Student: The target is a putative gamma-glutamylcyclotransferase from Deinococcus.

Target sequence: MTPPDSPALTTVFVYGTLMPGERNEHVARQGGDFQARPATLSGYRLIDLRPEAYPGVVSGTDTDMVTGYALTYAPAEWPTVLSFLDALEGLHETPPLYRRAAVTVQVAGQDEPAWVYLYARADRLAQAGAQTVASGDWRTVSDRALPATGDR

Starting minibinder: QLSRYAKRIFRALLVAVINRLRRRNADDEDIEDALRDALGHFFRENGISPDREREILRRAVRFVRRLLRNNGNPEDYEEEFADIL

Computed backbone of the complex, before any changes:
């Protein structure tokens, strides 16, 4: 017997503008109703992308960690929510802006599976304006609320 | 001109509207109301003038109506989202 991991997984880890209290929380709510819980993602690095003024997450070392939220949706809504998140994260662009991966996050000291959107444009990461957020926490970036004027 | 970031937000909001209208089996009369409700904040945040807002809504209604009548998947219309703005 194999439990259906993918169909049962209706949690996405968010770490940027979609977080509660951040500038696009209202956009996240348009995709569906969710319960938000503080979470961390170990082994990944948070990147501030300028002038885009939104973050990306990439693989990091075992001492890297990203702070964010686990957003959990009702299973019946998940196929619709997934379609919305993929559109928002540019998954179907050529080349993709982000790619979706399954990861393990910590929520209240417990490991939980979650989806995450990882930044997918390697060429962009090699260019100026891509900088590691040392804290791993987008909320520490003091100028993160600048107007969205980036070309990317 | 709206940034690529704003265009991605717009695209996602249209997908959310399409999904809601399908779940409700909404008719053509509901499309404009749903779009006004979903896009209002977007227009204000991006400084969209009333005249431009009206034009974008007209194009969005036409696109969503066509997509719903064709039972289309939004990901198959990636390029057409940009034409609405």
């Amino acid at each position: 017997m194999t439990p259906p991991d993918s169909p049962a997984l209706t949690t996405v880890f968010v770490y940027g503008t979609l977080m509660p209290g951040e500038r696009n929380e209202h956009v996240a709510r348009q995709g569906g109703d969710f319960q938000a819980r503080p979470a961390t993602l170990s082994g990944y690095r948070l990147i501030d992308l300028r002038p885009e003024a939104y973050p990306g997450v990439v693989s990091g070392t075992d001492t890297d960690m990203v702070t964010g939220y686990a957003l959990t949706y009702a299973p019946a809504e998940w196929p619709t929510v997934l379609s919305f998140l993929d559109a928002l994260e540019g998954l179907h662009e050529t080349p993709p802006l982000y790619r979706r991966a399954a990861v393990t996050v910590q929520v209240a000291g417990q490991d939980e599976p979650a989806w995450v959107y990882l930044y997918a444009r390697a060429d962009r990461l090699a260019q100026a304006g891509a900088q590691t957020v040392a804290s791993g926490d987008w909320r520490t970036v003091s100028d993160r609320a600048l107007p969205a004027t980036g070309d990317r | 001109q709206l940034s690529r970031y704003a265009k991605r937000i717009f695209r996602a909001l249209l997908v959310a509207v399409i999904n809601r209208l399908r779940r409700r089996n909404a008719d053509d009369e509901d499309i404009e109301d749903a779009l006004r409700d979903a896009l209002g904040h977007f227009f204000r945040e991006n400084g969209i003038s009333p005249d431009r807002e009206r034009e974008i809504l007209r194009r969005a209604v036409r696109f969503v109506r066509r997509l719903l009548r064709n039972n289309g998947n939004p990901e198959d219309y990636e390029e057409e989202f940009a034409d609405i703005l």

Tutor: All structures and effects on binding here are model predictions, with no measurement behind them.

Student: What does R8K do?

Tutor: Predicted binding is reduced. In the binder's first helix, lysine keeps Arg8's salt bridge to target Glu93 but loses its packing on Leu97. It also takes over a hydrogen bond to target Ala87's backbone, while binder Arg11 loses both Ala87 and Glu93. The starting design remains the template.

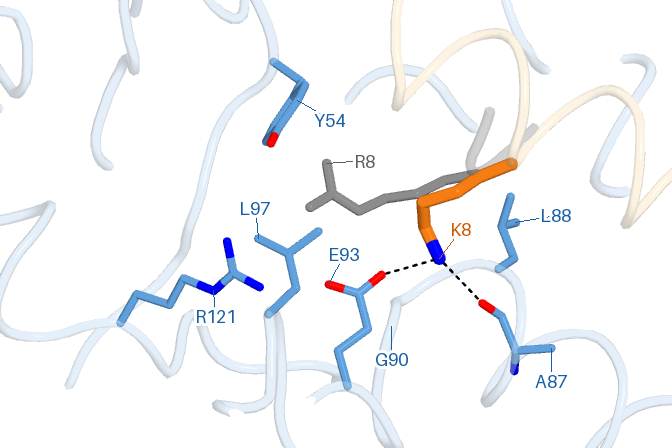
R8K beside target Ala87, Glu93 and Leu97, with the old side chain gray, the new one orange and target residues blue. Only one of the repeated predictions is pictured each time, with dashes for its possible hydrogen bonds; the text goes by what most predictions agree on, which may be fewer bonds.

Student: And R20Y?

Tutor: The modelled interface deteriorates sharply, leaving no reliable pose. Binder Arg20 hydrogen-bonds to target Gln30, including its backbone, which a rigid tyrosine probably cannot reproduce.

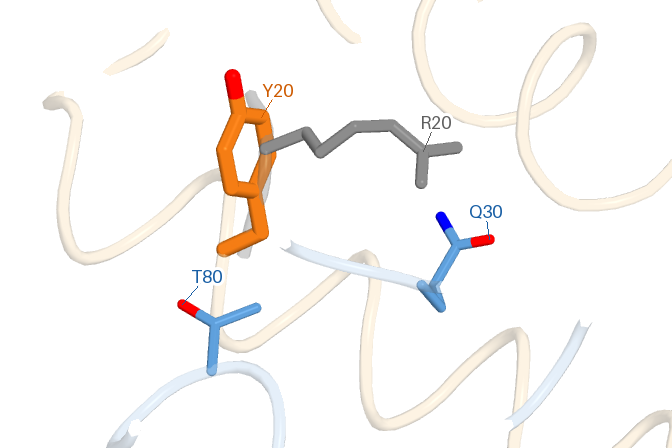
R20Y with target Gln30 and Thr80.

Student: What about A12K/H41M/E78M?

Tutor: Predicted binding is greatly reduced, and the binder's placement is uncertain. In the template, Ala12 nestles against target Phe84 and Leu88, His41 hydrogen-bonds to target His26, and Glu78 is peripheral. Lysine may crowd that hydrophobic patch, though the substitutions cannot be separated.

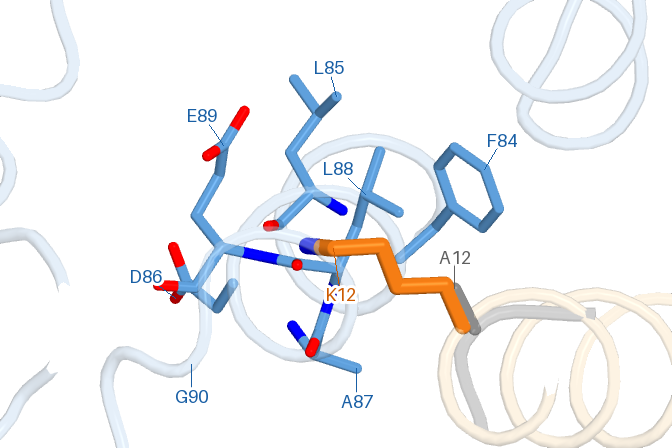
A12K near target Phe84 and Leu88, with the variant overlaid on the template's pose.

Student: How does R11K/N19Q/E45R fare?

Tutor: It is expected to be a weaker binder. Lys11 rests on target Ala87 without arginine's hydrogen bond or Glu93 salt bridge. Gln19 still touches target Thr80 but drops the hydrogen bond to its backbone, and position 45 stays marginal. The combined polar losses may explain it.

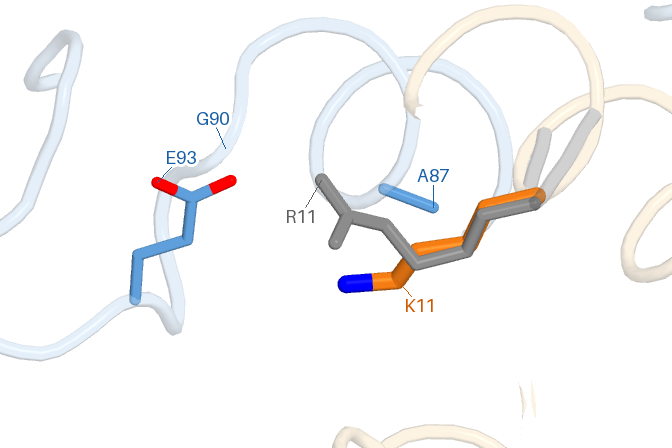
R11K with target Ala87 and Glu93.

Student: And R4W/R8E/A16Y?

Tutor: The modelled interface deteriorates badly, with no trustworthy pose. Glu8 would face target Glu93 with the same charge, and Tyr16 adds bulk where alanine meets target Gln30 and Phe84. Either could hurt; the replaced Arg4 only grazes the target.

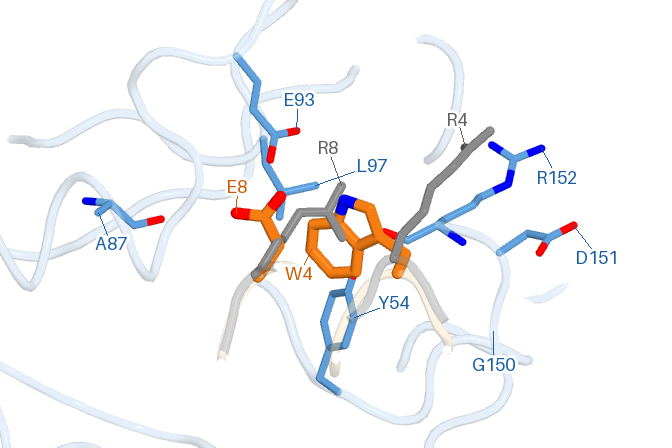
R8E and R4W near target Glu93 and Asp151, with the variant superposed on the template's pose.

Student: What happens with E75N?

Tutor: Predicted binding is improved, and this becomes the template. Glu75, in the binder's fourth helix, only brushes target Ser83 and His92, whereas asparagine settles against His92. A shorter, neutral side chain may sit more comfortably beside target Glu93.

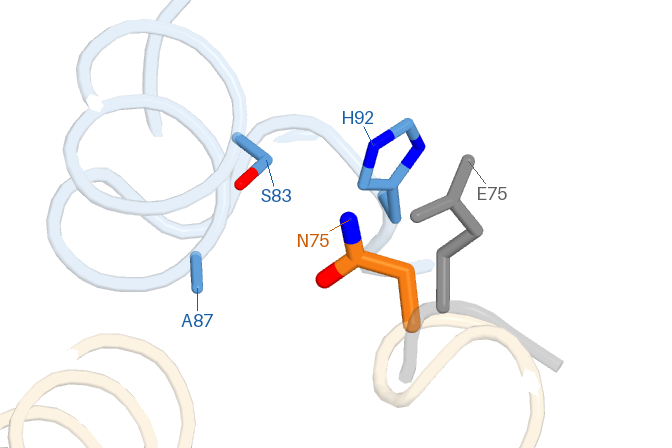
E75N with target Ser83, Ala87 and His92.

Student: What about Y5K/R44L/E45D?

Tutor: It is expected to be a much weaker binder. Lys5 keeps target Tyr54 but loses tyrosine's hydrogen bonds to target Arg23 and Asn24 and its packing on Leu146. Leu44 makes no lasting contact. Asp45 hydrogen-bonds to target His26 instead of Thr149, while binder His41 loses that bond to His26. Binder Val15 and Ala16 also shed contacts, so the blame is hard to assign.

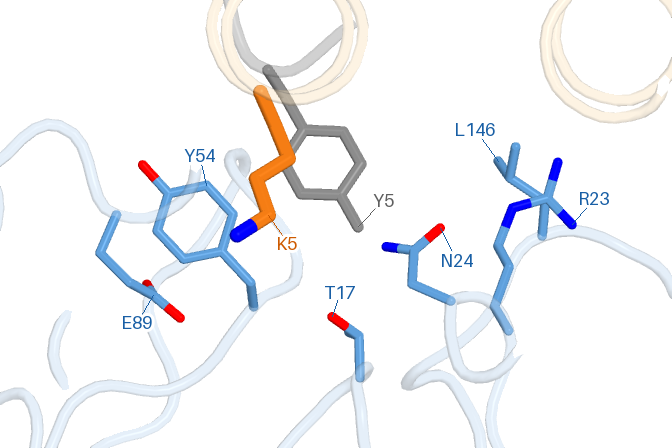
Y5K with target Arg23, Asn24, Tyr54 and Leu146.

Student: And L13V?

Tutor: Predicted binding is reduced. Binder Leu13 spans target Val27 and Gln30, but the shorter valine reaches only Gln30. A new backbone hydrogen bond from binder Ala38 to Gln30 apparently cannot compensate.

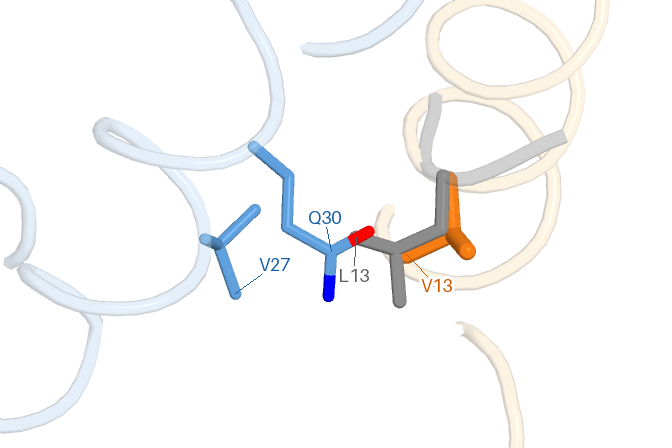
L13V with target Val27 and Gln30.

Student: How about A12L/L13F/G47H?

Tutor: The modelled interface deteriorates severely, and no pose is dependable. Enlarging binder positions 12 and 13 together may overfill the space against target Phe84, Leu88 and Val27. Gly47, in a binder loop, has little contact to lose.

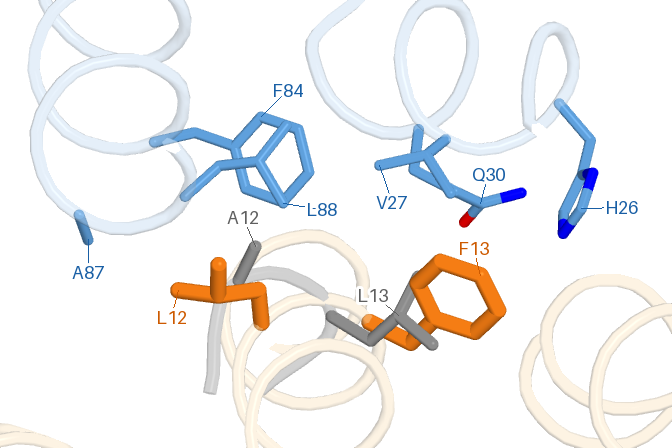
L13F and A12L with target Val27, Gln30, Phe84 and Leu88.

Student: What does R11N/E45Q/N75D give?

Tutor: A large reduction in predicted binding. Asn11 loses target Ala87 and Glu93, and Asp75 leaves target His92. Gln45 trades target Thr149 for Arg23, while binder Val15 and Asn19 loosen their hold on target Phe84 and Thr80. The losses seem to outweigh that new contact.

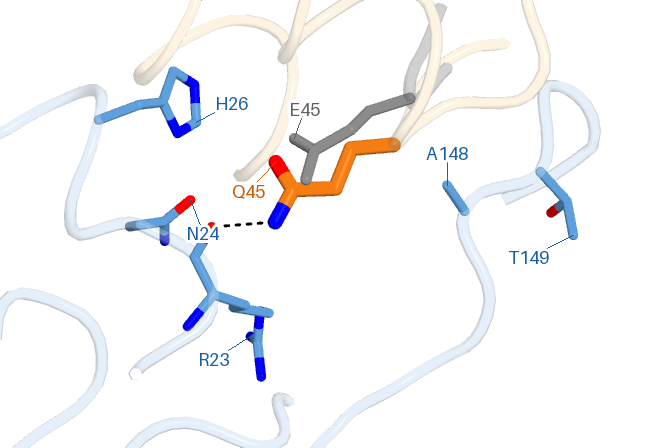
E45Q with target Arg23, His26 and Thr149.

Student: And Y5E/A12I/N75S?

Tutor: Predicted binding is strongly reduced. Glu5 gains a salt bridge to target Arg23 and Ile12 adds packing on target Ala87, but Ser75 loses His92. The pose shifts, pulling binder Arg11 from target Ala87 and Glu93, and binder Arg8 from Leu97. Isoleucine may act as a wedge, so local gains can mislead.

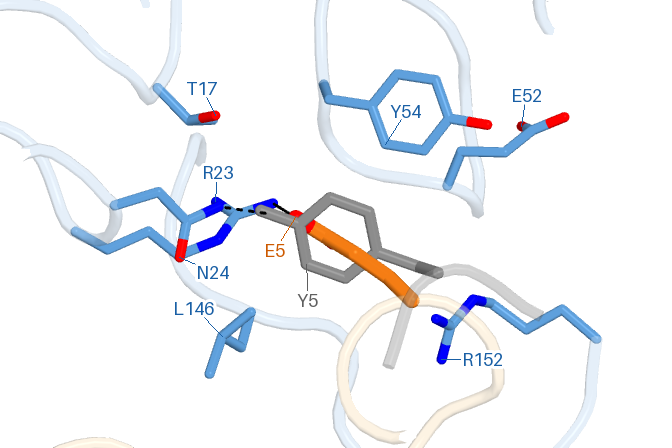
Y5E with target Arg23, Asn24 and Tyr54.

Student: What about R4P/A38I/H41R?

Tutor: The modelled interface improves, making this the template. In the binder's second helix, Ile38 lies against target Gln30, which alanine hardly reaches, and Arg41 preserves the hydrogen bond and packing with target His26. Pro4 has no stable contact, while binder Val15 gains target Ser83. Better filling beside Gln30 is a plausible cause, though untested alone.

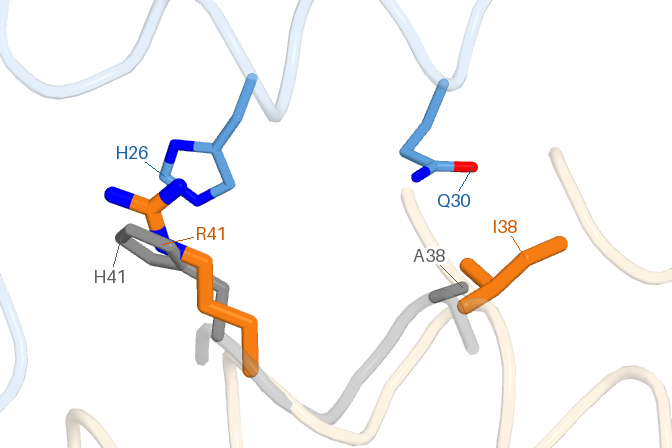
H41R and A38I with target His26 and Gln30.

Student: And R11M/V15Q/N19S?

Tutor: It is expected to be a far weaker binder, with no settled pose. These positions run along one face of the binder's first helix. Methionine cannot form a salt bridge to target Glu93, glutamine puts a polar group by Phe84, and serine may fall short of asparagine's partners, Thr80 and Ser83.

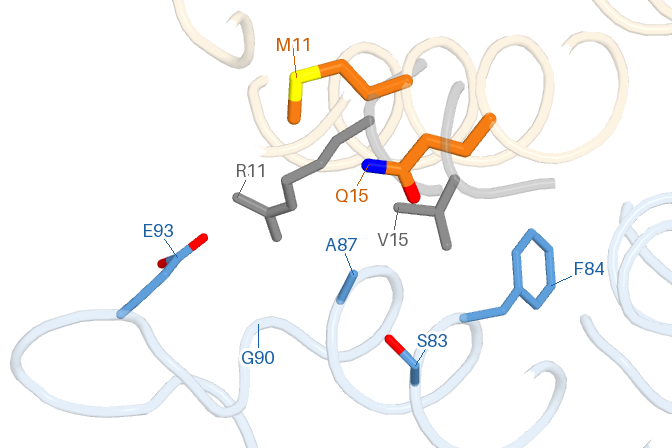
R11M and V15Q with target Ser83, Phe84, Ala87 and Glu93.

Student: How does Y5R/A16L/L21A turn out?

Tutor: Predicted binding is improved, and all three substitutions enter the template. Arg5 exchanges target Thr17, Asn24 and Tyr54 for a salt bridge to Glu89 and a hydrogen bond to Leu88's backbone. Leu16 packs on target Gly31 and Phe84, while position 21 stays out of contact. Binder Ile9 and Leu13 gain target Leu88 and Phe84, respectively, although binder Val15 loses Phe84 and Asn19 its Thr80 hydrogen bond. Fuller hydrophobic packing may contribute.

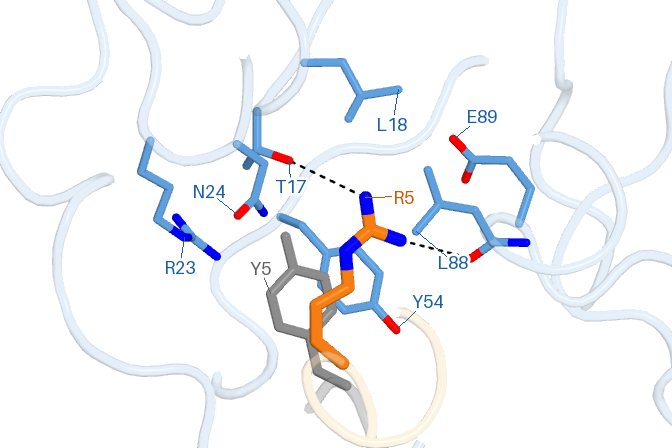
Y5R with target Asn24, Tyr54, Leu88 and Glu89.

Student: What about R5M/A12L/L13R?

Tutor: The modelled interface deteriorates greatly, leaving the pose unresolved. Met5 cannot pair with target Glu89, Leu12 enlarges a snugly placed residue, and Arg13 brings charge toward target Phe84. Their separate effects are unknown.

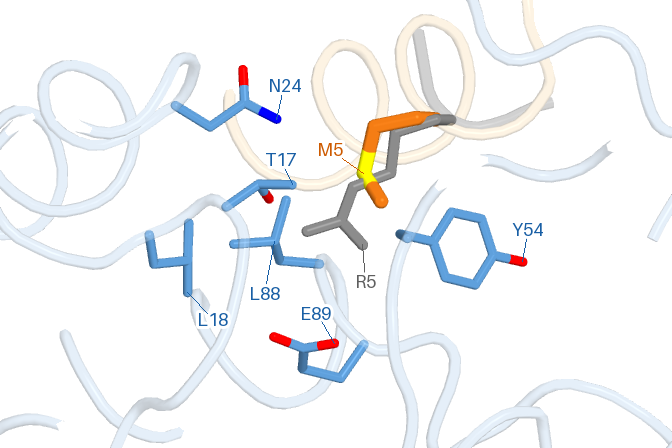
R5M near target Leu88 and Glu89, with the variant overlaid on the template's pose.

Student: And R5N alone?

Tutor: Predicted binding is essentially unchanged, so the template keeps Arg5. Asparagine gives up target Leu88 and Glu89 and merely skims Asn24 and Tyr54. Binder Pro4 loses target Asp151, while binder Arg23 gains a salt bridge to target Glu77. Arg5's bonds therefore look dispensable, hinting that the earlier gain owes more to Leu16.

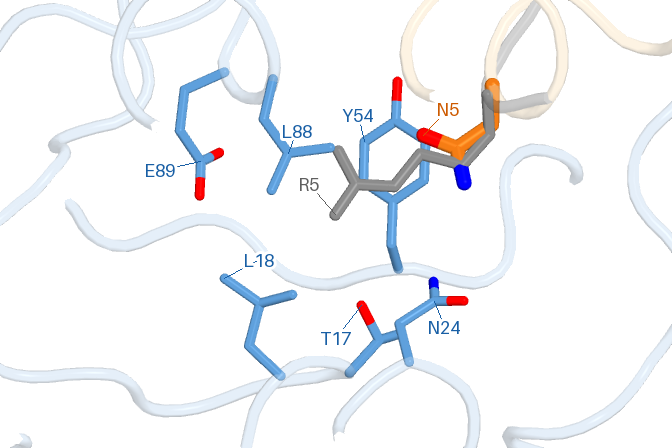
R5N with target Asn24, Tyr54, Leu88 and Glu89.

Student: What does R11D/V15Q/L16Y do?

Tutor: Predicted binding is drastically reduced, without a credible pose. Asp11 could repel target Glu93, Gln15 replaces nonpolar packing on target Ser83 and Ala87, and Tyr16 may be too bulky between target Gly31 and Phe84.

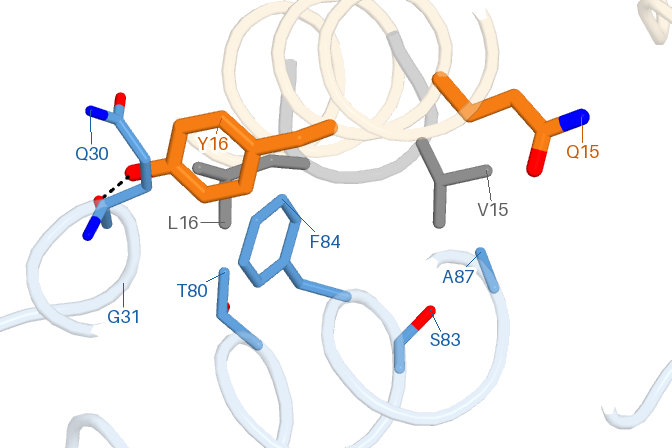
L16Y and V15Q with target Gly31, Ser83, Phe84 and Ala87.

Student: And R11K/G40P/E45D?

Tutor: The modelled interface holds about level, and the template stays. Lys11 loses the bonds to target Ala87 and Glu93, Pro40 makes no regular contact, and Asp45 retains glutamate's hydrogen bond to target His26. The contacts do not explain this tolerance, but Arg11 is apparently not essential here.

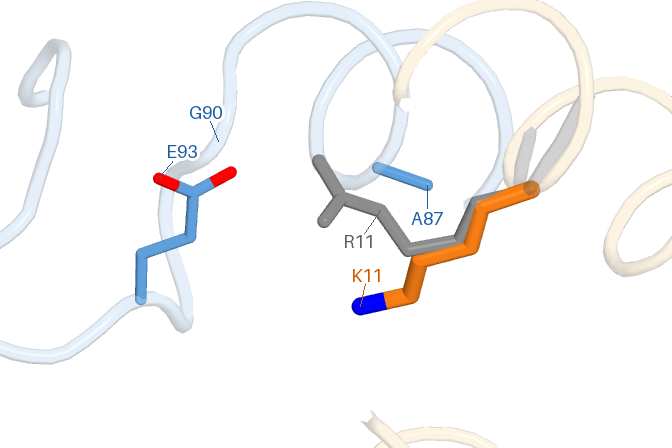
R11K beside target Ala87, Gly90 and Glu93.

Student: What about A12E?

Tutor: It is expected to be a much weaker binder, and it adopts a different pose. Alanine's packing on target Phe84, Ala87 and Leu88 gives way to a backbone hydrogen bond with Gln30. That patch probably cannot accommodate a larger, charged side chain.

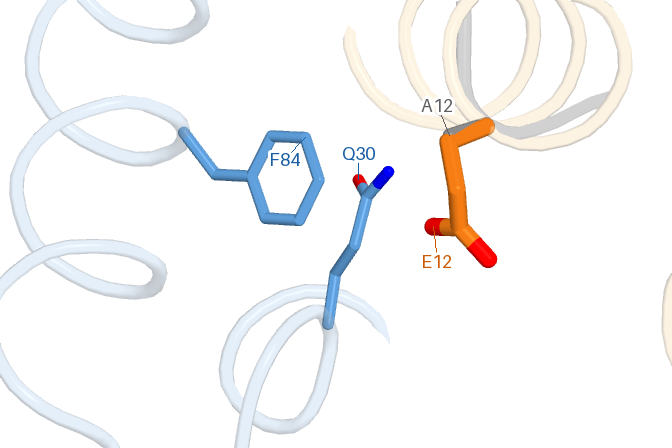
A12E with target Gln30 and Phe84, the old binder overlaid on the new pose.

Student: Which design is best overall?

Tutor: The template carrying R4P/Y5R/A16L/L21A/A38I/H41R/E75N. Its predicted binding is greatly improved over the start, and its interface is modelled with confidence.

Final sequence: QLSPRAKRIFRALLVLVINRARRRNADDEDIEDALRDILGRFFRENGISPDREREILRRAVRFVRRLLRNNGNPNDYEEEFADIL

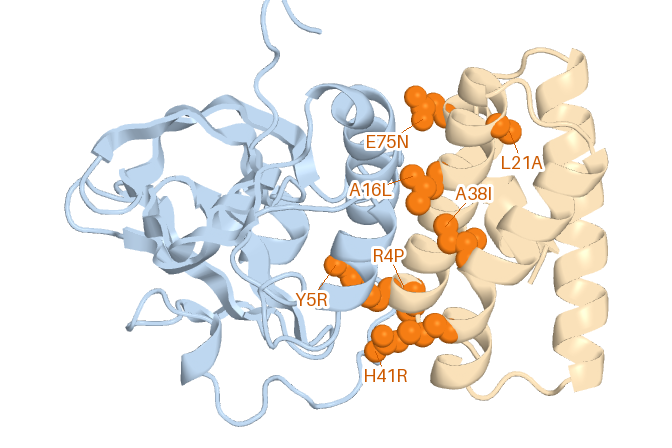
The final complex, with the target pale blue, the binder pale orange and side chains differing from the start as orange spheres.

Student: So what does this target want from a binder?

Tutor: The predictions favor a first helix with a hydrophobic face against target Val27, Phe84, Ala87 and Leu88: Ile9, a small Ala12, Leu13, Val15 and Leu16. Around it, they favor binder Arg8 at target Glu93 and Arg20 at Gln30. Position 11 does best with a positive side chain, while position 5 accepts arginine or asparagine in the final setting.

Beyond that helix, they favor neutral Asn75 against target His92 and, as part of a combined change, Ile38 against Gln30 and Arg41 against His26.

They disfavor shortening binder Leu13, putting lysine at 8 or tyrosine at 20, and enlarging Ala12, which fares badly in every variant tried. Acidic residues at 8 or 11, glutamine at 15 and tyrosine at 16 also look best avoided, though that evidence comes only from combined substitutions.